Side-chain changes in a minibinder against a bacterial cupin

A surface that mixes oily and charged side chains poses a chemical problem: a binder must cover the nonpolar groups without stranding charges away from water. This site on a bacterial cupin type-2 domain-containing protein is such a surface, with phenylalanine, isoleucine, leucine and proline lying among glutamates and lysines.

Target sequence: MMQPIPIAKTGQNFAVVDLGKFSDLHQYVFEAEEHSIKLEGKVFLKQLLNLTSAEISLNTLQPLKSIPFYHKHRLNEEIYIFIQGQGEFQVDDRVFPVCEGTVVRVDSEGERCLRNTSDGEQLNWIVIQSRAGSYRDRTIEDGYGVQKRVSWVGKQRI

Starting binder, a helical protein of 68 residues: SEREKVRQILRIMLHEGMMGNFPEIEAQARAYLANPNPSDADYAATVAALQEFFRLLEEAEEENARER

This is the structural model for those sequences.
Amino acid sequence: MMQPIPIAKTGQNFAVVDLGKFSDLHQYVFEAEEHSIKLEGKVFLKQLLNLTSAEISLNTLQPLKSIPFYHKHRLNEEIYIFIQGQGEFQVDDRVFPVCEGTVVRVDSEGERCLRNTSDGEQLNWIVIQSRAGSYRDRTIEDGYGVQKRVSWVGKQRI
Amino acid sequence: SEREKVRQILRIMLHEGMMGNFPEIEAQARAYLANPNPSDADYAATVAALQEFFRLLEEAEEENARER
């Protein structure tokens, strides 16, 4: 059953959306029904949550399916975070296995593709795409504490 | 509208680099999105190119499955 992508709840300093289980991501499709054209297995977060620093996608690939093309980026690096399933990842002339907990950085010039090597499980992953070189801190330097005690009483439930 | 759905699909595909192996189709898609007022002929040609792309993608997936 196909479902429209939910609308995010927003406040002054946040947006939140519940997309359900990754195993159900195929319910979200981009479709031109009159021409039988559809894209499934991808959900993009930038417009959904009004992100300003990155594009993030949630991705699923059915058992034994492959991405049958190589692609590169002009300026952005991509980080692939595998959260479920088993597959193989290819960059240029190297192939390596991926599974839950595998994290891959692909620089803009890397010619990449991947495939699901399981005959029974989805391969699920998150991609973070951001402009290479844009993060200026050496690691985590930007956060600071707020001087007040945490309380869960008297908060607005949404 | 169906035309806006096609535009959205093209934006996603170009964003993801999906048409990189088909530079003529890719260029056509970019030109279509750059045109604020495409003709009916432009639209029909673009839809045909998309349908051809998905046909080629399906053939490539079938070939990859046989190589397993």

All structures here are computed models, and all binding outcomes are predictions drawn from them, not measurements. Each variant is built on and compared with the working design, the best so far. Changes always refer to the binder.

1. What does p.Met18Leu/p.Val47Tyr do to the starting design? Prediction: Computed binding stays about the same, and neither change is kept. In a binder loop, Leu18 retains methionine's contact with target Phe69 but trades Leu39 for Ile67. On helix 3, Tyr47 leaves target His35 to lie against Glu33 and Ile37 and hydrogen-bond to Ser36. The gains and losses may cancel.

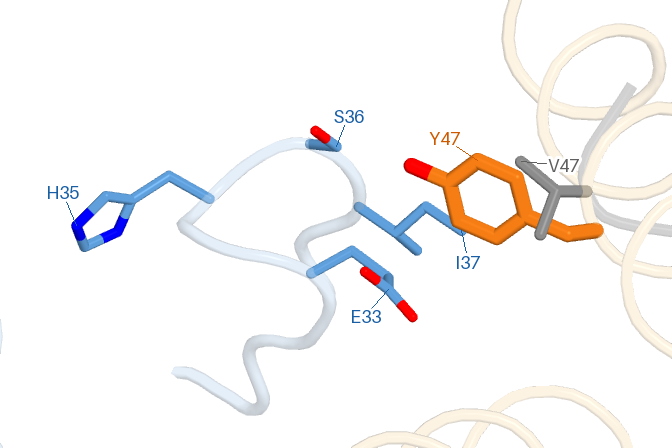
The p.Val47Tyr change, with the old side chain gray, the new one orange, and target Glu33, His35, Ser36 and Ile37 blue. Each close-up shows one of several predicted models, with close polar atoms joined by dashes; the description keeps to bonds found in a majority of the models.

2. How does p.Ala60Leu/p.Asn64Gln fare? Prediction: The pair is predicted to boost binding and enters the working design. On helix 3, Ala60 rested against target Pro68, while Asn64 grazed Ser66 and Pro68. Neither replacement holds a lasting contact here, so contacts do not explain the gain. Glutamine's greater preference for helices may contribute.

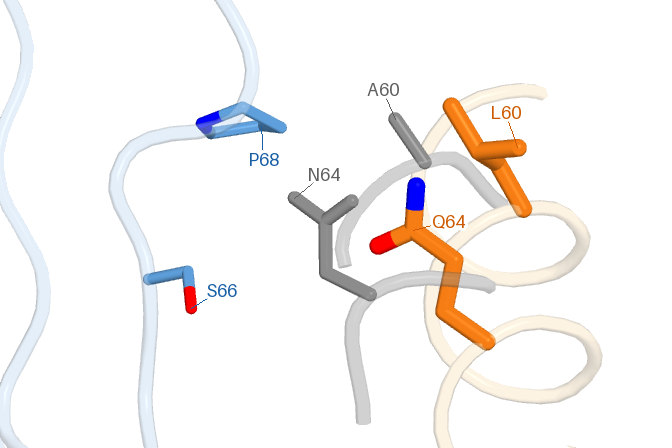
The p.Ala60Leu/p.Asn64Gln changes beside target Ser66 and Pro68.

3. What follows from p.Lys5Asn/p.Gly17Val? Prediction: Predicted affinity falls. On helix 1, Asn5 keeps lysine's contact with target Glu31 and adds a hydrogen bond to its backbone. Loop residue Val17 presses on target His71, which glycine only brushed. However, binder Ile9 and Met18 both lose target Leu39, suggesting that the new contacts come at the expense of nonpolar packing.

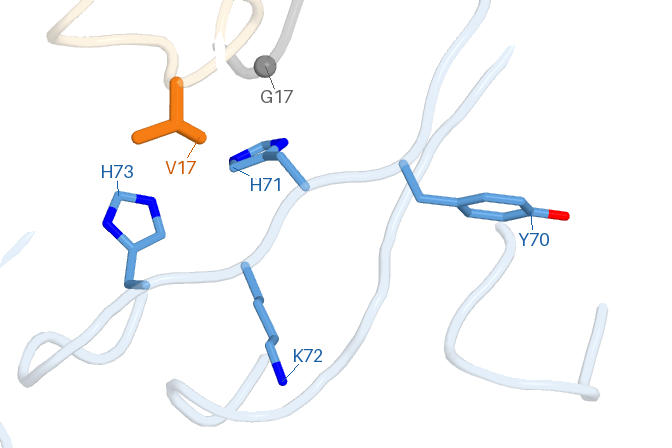
The p.Gly17Val change near target Tyr70, His71, Lys72 and His73.

4. What is the effect of p.Ile9Glu/p.Val47Leu/p.Gln51Asn? Prediction: This variant is predicted to bind far worse, and it cannot be placed reliably on the target. Binder Ile9 lay among target Phe30, Glu31, Ile37 and Leu39, probably a poor setting for a carboxylate. The other changes could also disturb the hold of binder Val47 and Gln51 on target His35.

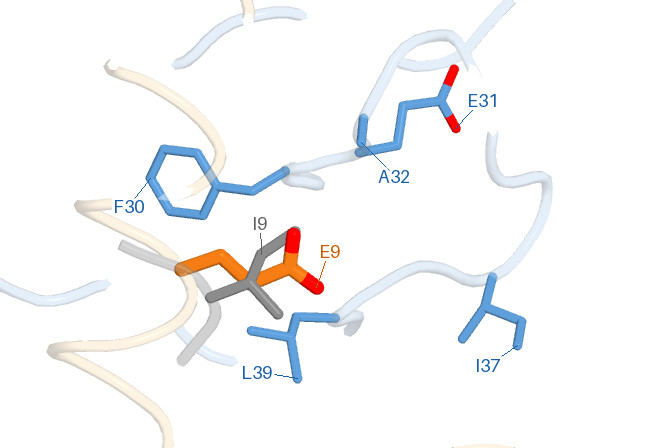
The p.Ile9Glu change among target Phe30, Glu31, Ile37 and Leu39.

5. How does p.Glu2Tyr/p.His15Asn/p.Gly17Leu compare? Prediction: It is strongly disfavored by the calculation. Binder Glu2 had hydrogen-bonded to the target backbone at Glu33 and Glu34, and binder His15 to target Gln129. Losing these bonds or crowding the loop at position 17 could be responsible, but the new complex is too uncertain to tell.

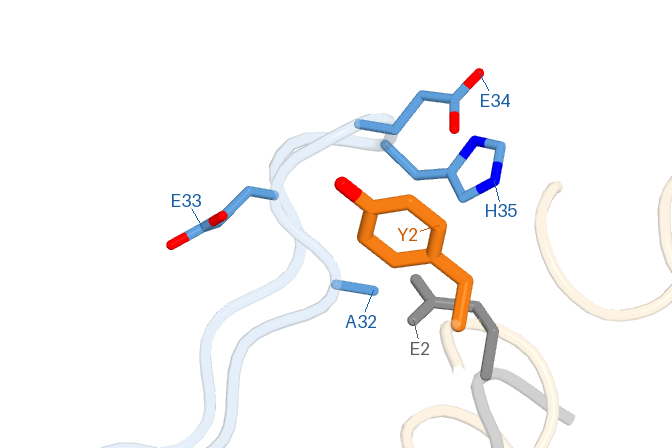
The p.Glu2Tyr change beside target Ala32, Glu33, Glu34 and His35.

6. What happens with p.Gly17Asp/p.Val47Ile/p.Phe54Tyr? Prediction: Predicted binding is much weaker, and no dependable arrangement emerges. Binder Phe54, on helix 3, covered target Ile37 and Leu39, whose side chains offer a tyrosine hydroxyl no partner. That possible cost cannot be separated from those of replacing the loop glycine and enlarging residue 47.

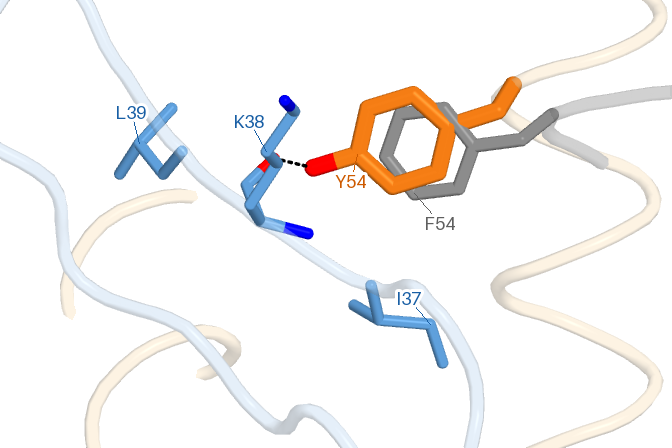
The p.Phe54Tyr change next to target Ile37, Lys38 and Leu39.

7. Where does p.Glu2Ala/p.Met13Glu/p.Asn21Ile rank? Prediction: It is predicted to diminish binding, with its placement left in doubt. Alanine cannot make the side-chain hydrogen bonds of binder Glu2, and Glu13 brings charge to a helix 1 position that touched target Leu39. Either may matter. Binder Asn21 had only skimmed target Pro68.

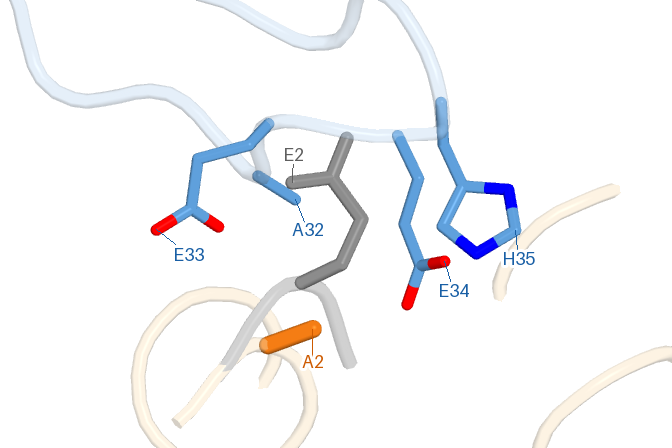
The p.Glu2Ala change with target Ala32 through His35.

8. What comes of p.Glu2Arg/p.Glu16Tyr/p.Arg68Gln? Prediction: Predicted affinity falls sharply, leaving no trustworthy model of the complex. On paper, the changes relieve repulsion between binder Glu2 and target Glu34, and between binder Arg68 and target Arg115. Yet they also remove the salt bridge from binder Glu16 to target Lys42 and put the hydrogen bonds at position 2 at risk, which may outweigh any relief.

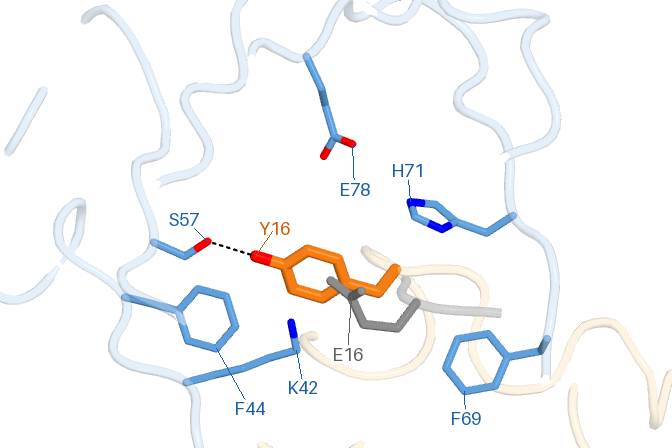
The p.Glu16Tyr change near target Lys42, Phe44, Phe69 and His71.

9. How does the design respond to p.Gly17Glu/p.Gln51Ile? Prediction: It is predicted to bind worse. Glu17, like glycine, makes only glancing contacts. On helix 3, Ile51 still meets target Ile37 but lacks glutamine's hydrogen bond to the His35 backbone. Binder Ile9, Met13 and Phe54 also lose target Leu39, so both polar and nonpolar losses may count.

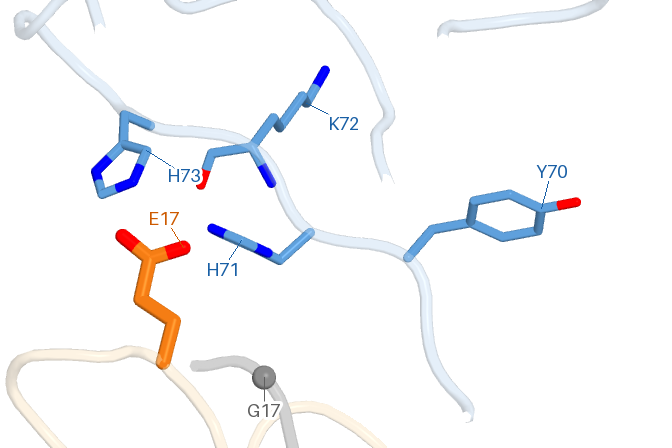
The p.Gly17Glu change alongside target Tyr70 through His73.

10. What does p.Glu2His/p.Leu50Glu do? Prediction: Predicted affinity rises, and both changes are carried forward. His2 gives up glutamate's bonds to the target backbone but hydrogen-bonds to target Glu34, no longer setting one negative charge beside another. On helix 3, Glu50 touches target Ile37 as leucine did. Binder Glu61 and Gln64 gain hydrogen bonds to the target backbone at Ser66 and Pro68, respectively, so the benefit may be spread across the interface.

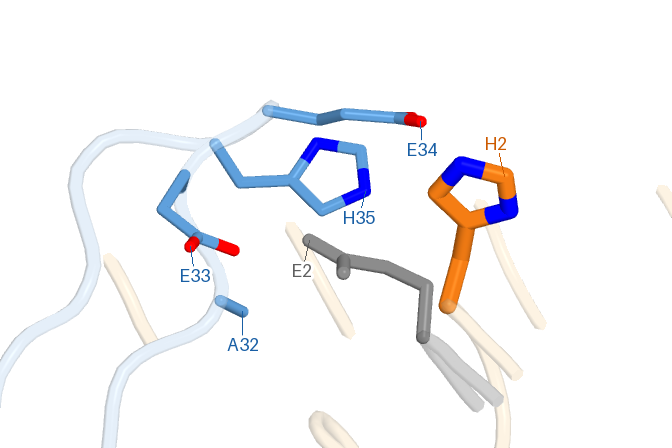
The p.Glu2His change beside target Ala32, Glu33, Glu34 and His35.

11. What results from p.Glu61Asp/p.Gln64Asn, which shortens two helix 3 side chains? Prediction: Predicted binding is weaker. Asp61 preserves the salt bridge to target Lys65, but both residues leave target Pro68, and Asn64 bonds instead to target Ser66 and Arg115. Farther away, binder Tyr43 and Val47 move from target His35 to Glu33. The shorter side chains may draw the helix into a less suitable position.

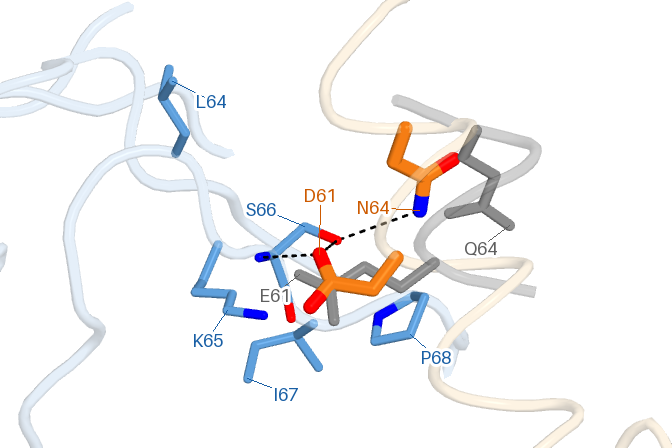
The p.Glu61Asp/p.Gln64Asn changes with target Leu64 through Pro68.

12. How does p.Lys5His/p.Val47Gln/p.Leu60Tyr fare? Prediction: The calculation heavily disfavors it and settles on no clear binding mode. In the working design, Val47 rests on target His35 and Leu60 now reaches target Pro68, while Lys5 is marginal. Added polarity at 47 or a bulky ring at 60 might spoil that packing.

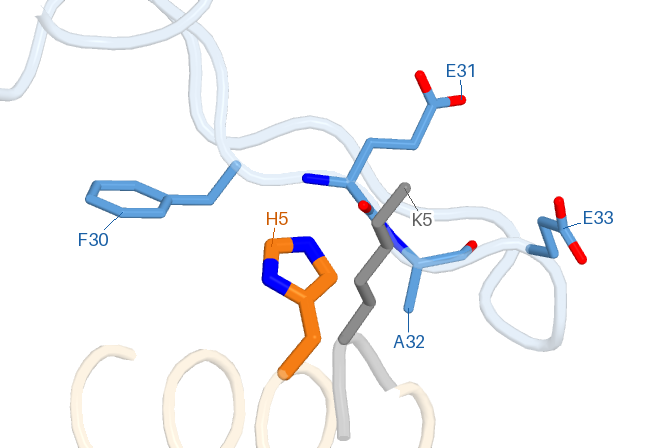
The p.Lys5His change near target Phe30, Glu31, Ala32 and Glu33.

13. What about p.Lys5Arg/p.Phe54Val/p.Leu60Tyr? Prediction: This combination is predicted to diminish binding greatly. Arg5 gains a hydrogen bond to the backbone of target Glu31, and Tyr60 stays on target Pro68. Val54, however, no longer reaches target Ile37 and Leu39, and binder Tyr43 and Val47 slip off target His35. Losing the phenylalanine ring is a plausible cause, though it is not tested alone.

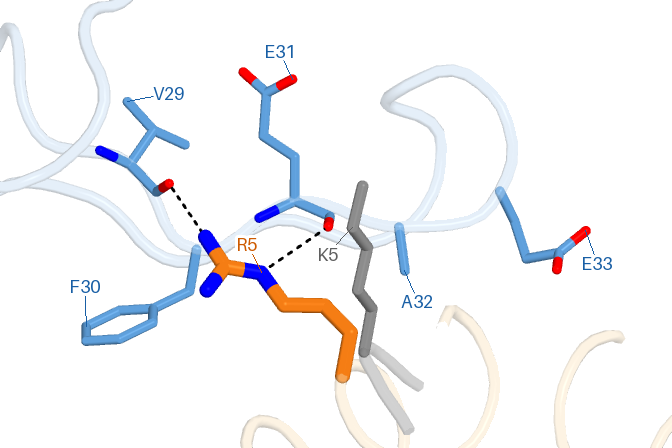
The p.Lys5Arg change alongside target Val29 through Glu33.

14. What is the outcome of p.His2Lys/p.Ile12Met? Prediction: Predicted binding is far weaker, and the new contacts cannot be read reliably. Binder His2 had bonded to target Glu34, while Ile12, on helix 1, sat against target Phe30, Leu39 and Phe44. Flexible methionine may fit there less snugly than branched isoleucine, although the lysine could share the blame.

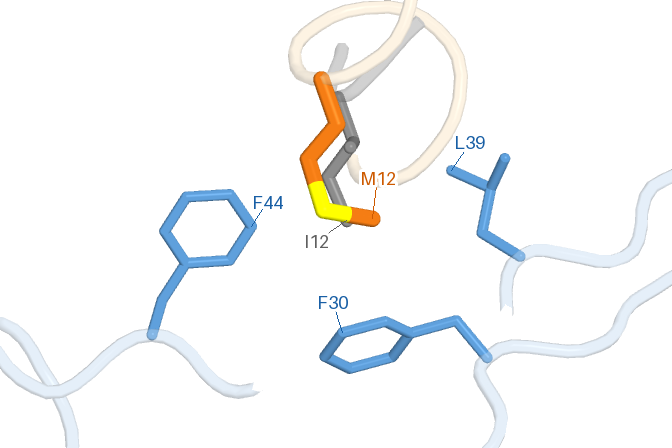
The p.Ile12Met change among target Phe30, Leu39 and Phe44.

15. How does p.Ile12Glu/p.Val47Ala compare? Prediction: Predicted affinity falls steeply, with no convincing placement of the binder. In the earlier arrangement, Glu12 would push a charge against target Phe30, Leu39 and Phe44, where shedding its water should be costly. Ala47 would also offer target His35 less surface than valine.

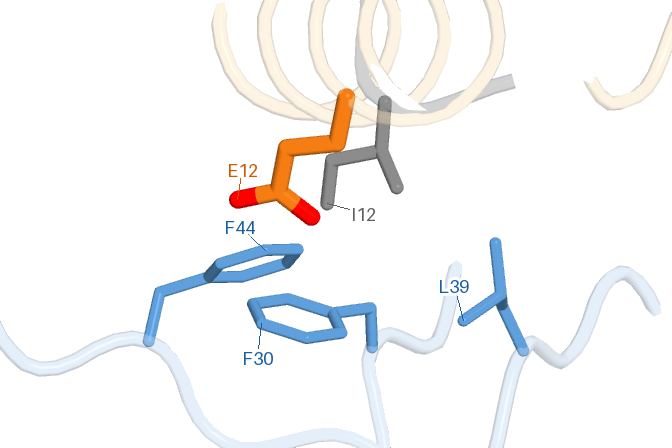
The p.Ile12Glu change laid onto the earlier design's pose, with target Phe30, Leu39 and Phe44.

16. What follows from p.Tyr43Asn/p.Leu57Phe/p.Glu61Gln? Prediction: The variant is predicted to bind much worse. Along helix 3, Tyr43 had hydrogen-bonded to target His35, Leu57 had covered target Pro68 and Phe69, and Glu61 had paired with target Lys65. The changes alter reach, bulk and charge together, and the poorly defined complex does not show which matters most.

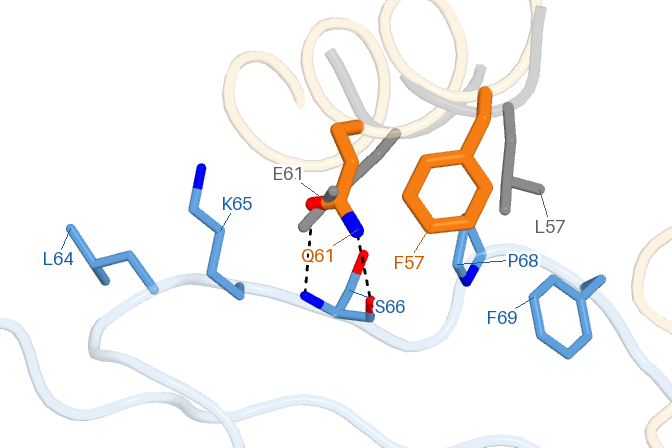
The p.Leu57Phe/p.Glu61Gln changes near target Lys65, Ser66, Pro68 and Phe69.

17. What happens with p.Met18Trp/p.Leu60Ser? Prediction: It is strongly disfavored by the calculation, and its orientation is unresolved. Binder Met18 lay against target Leu39 and Phe69. Leucine was tolerated there in variant 1, but rigid tryptophan may be too large. Serine at 60 also offers less nonpolar surface to target Pro68.

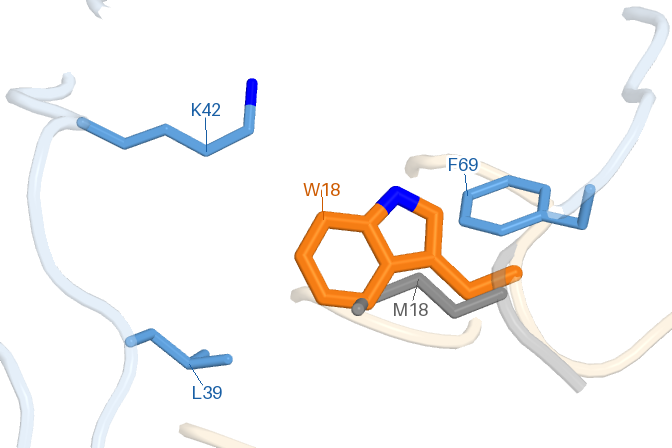
The p.Met18Trp change beside target Leu39, Lys42 and Phe69.

18. Where does p.Tyr43Gln/p.Val47Tyr rank? Prediction: Predicted binding is much weaker, without a credible bound structure. Both original residues engaged target His35. Since Tyr47 was tolerated in variant 1, suspicion falls on losing Tyr43 or on disturbing both contacts at once, though that earlier variant also differed elsewhere.

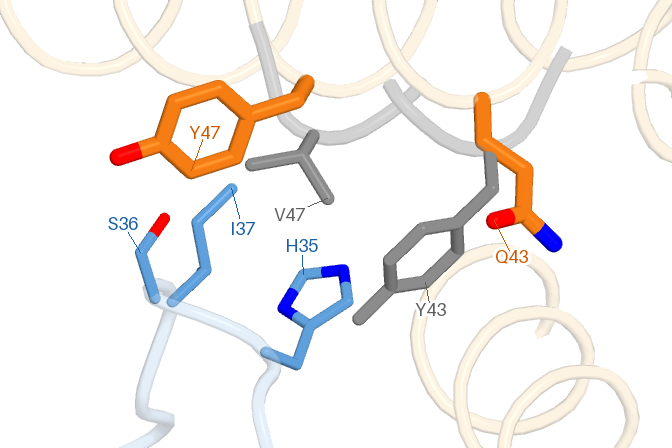
The p.Tyr43Gln/p.Val47Tyr changes with target His35, Ser36 and Ile37.

19. What is the effect of p.His2Glu/p.Met13Ala/p.Glu50Leu? Prediction: It is predicted to bind better and becomes the working design. Glu2 regains its bonds to the target backbone at Glu33 and Glu34, and Leu50 returns an oily side chain to target Ile37. These reversals leave Ala13 as the only difference from variant 2, so the advantage over that design traces to it. Contacts do not show why: Ala13, like the methionine it replaces here, only grazes target Leu39.

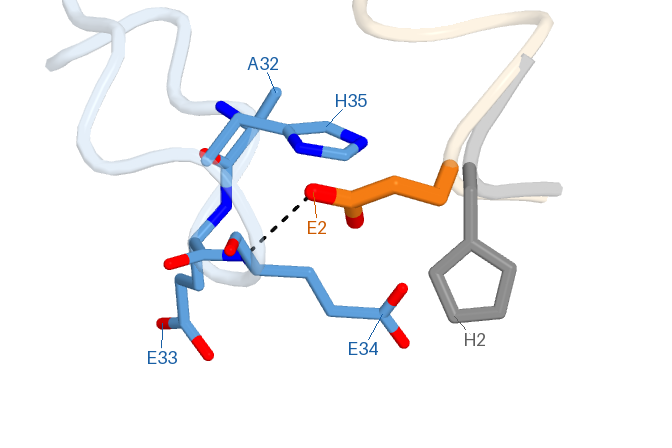
The p.His2Glu change next to target Ala32 through His35.

Variant 19 is the best overall and is predicted to bind far better than the start, from which it differs by p.Met13Ala/p.Ala60Leu/p.Asn64Gln.

Final sequence: SEREKVRQILRIALHEGMMGNFPEIEAQARAYLANPNPSDADYAATVAALQEFFRLLEELEEEQARER

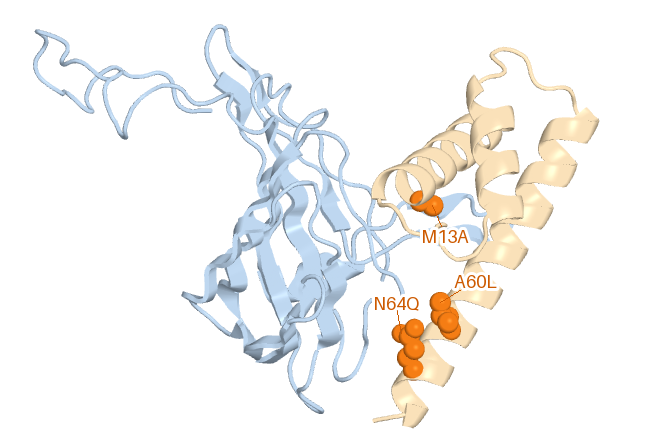
The whole final complex, with the target pale blue, the binder pale orange, and the side chains of p.Met13Ala/p.Ala60Leu/p.Asn64Gln as orange spheres.

The predictions favor a binder with a closely fitted nonpolar center: Ile9, Ile12, Met18, Leu50 and Phe54 covering the patch formed by target Phe30, Ile37, Leu39, Phe44 and Phe69. Position 50 can tolerate glutamate, and at position 13 alanine is preferred to methionine. Farther along helix 3, binder Leu57 and Leu60 meet target Pro68.

Around that center, the predictions favor polar side chains long enough to reach their partners. Binder Glu2 bonds to the target backbone at Glu33 and Glu34, with histidine a workable alternative, and binder Glu16 pairs with target Lys42. Binder Tyr43 and Gln51 hydrogen-bond to target His35, with Val47 nestled alongside, while binder Glu61 and Gln64 reach the target backbone at Ser66 and Pro68.

Because the changes come in groups, the cautions are inferences. The predictions argue against charge at binder positions 9, 12 and 13, a smaller or more polar residue at 54, great bulk at 18, replacing Gly17, and shortening or removing the polar groups at 16, 43, 51, 61 and 64.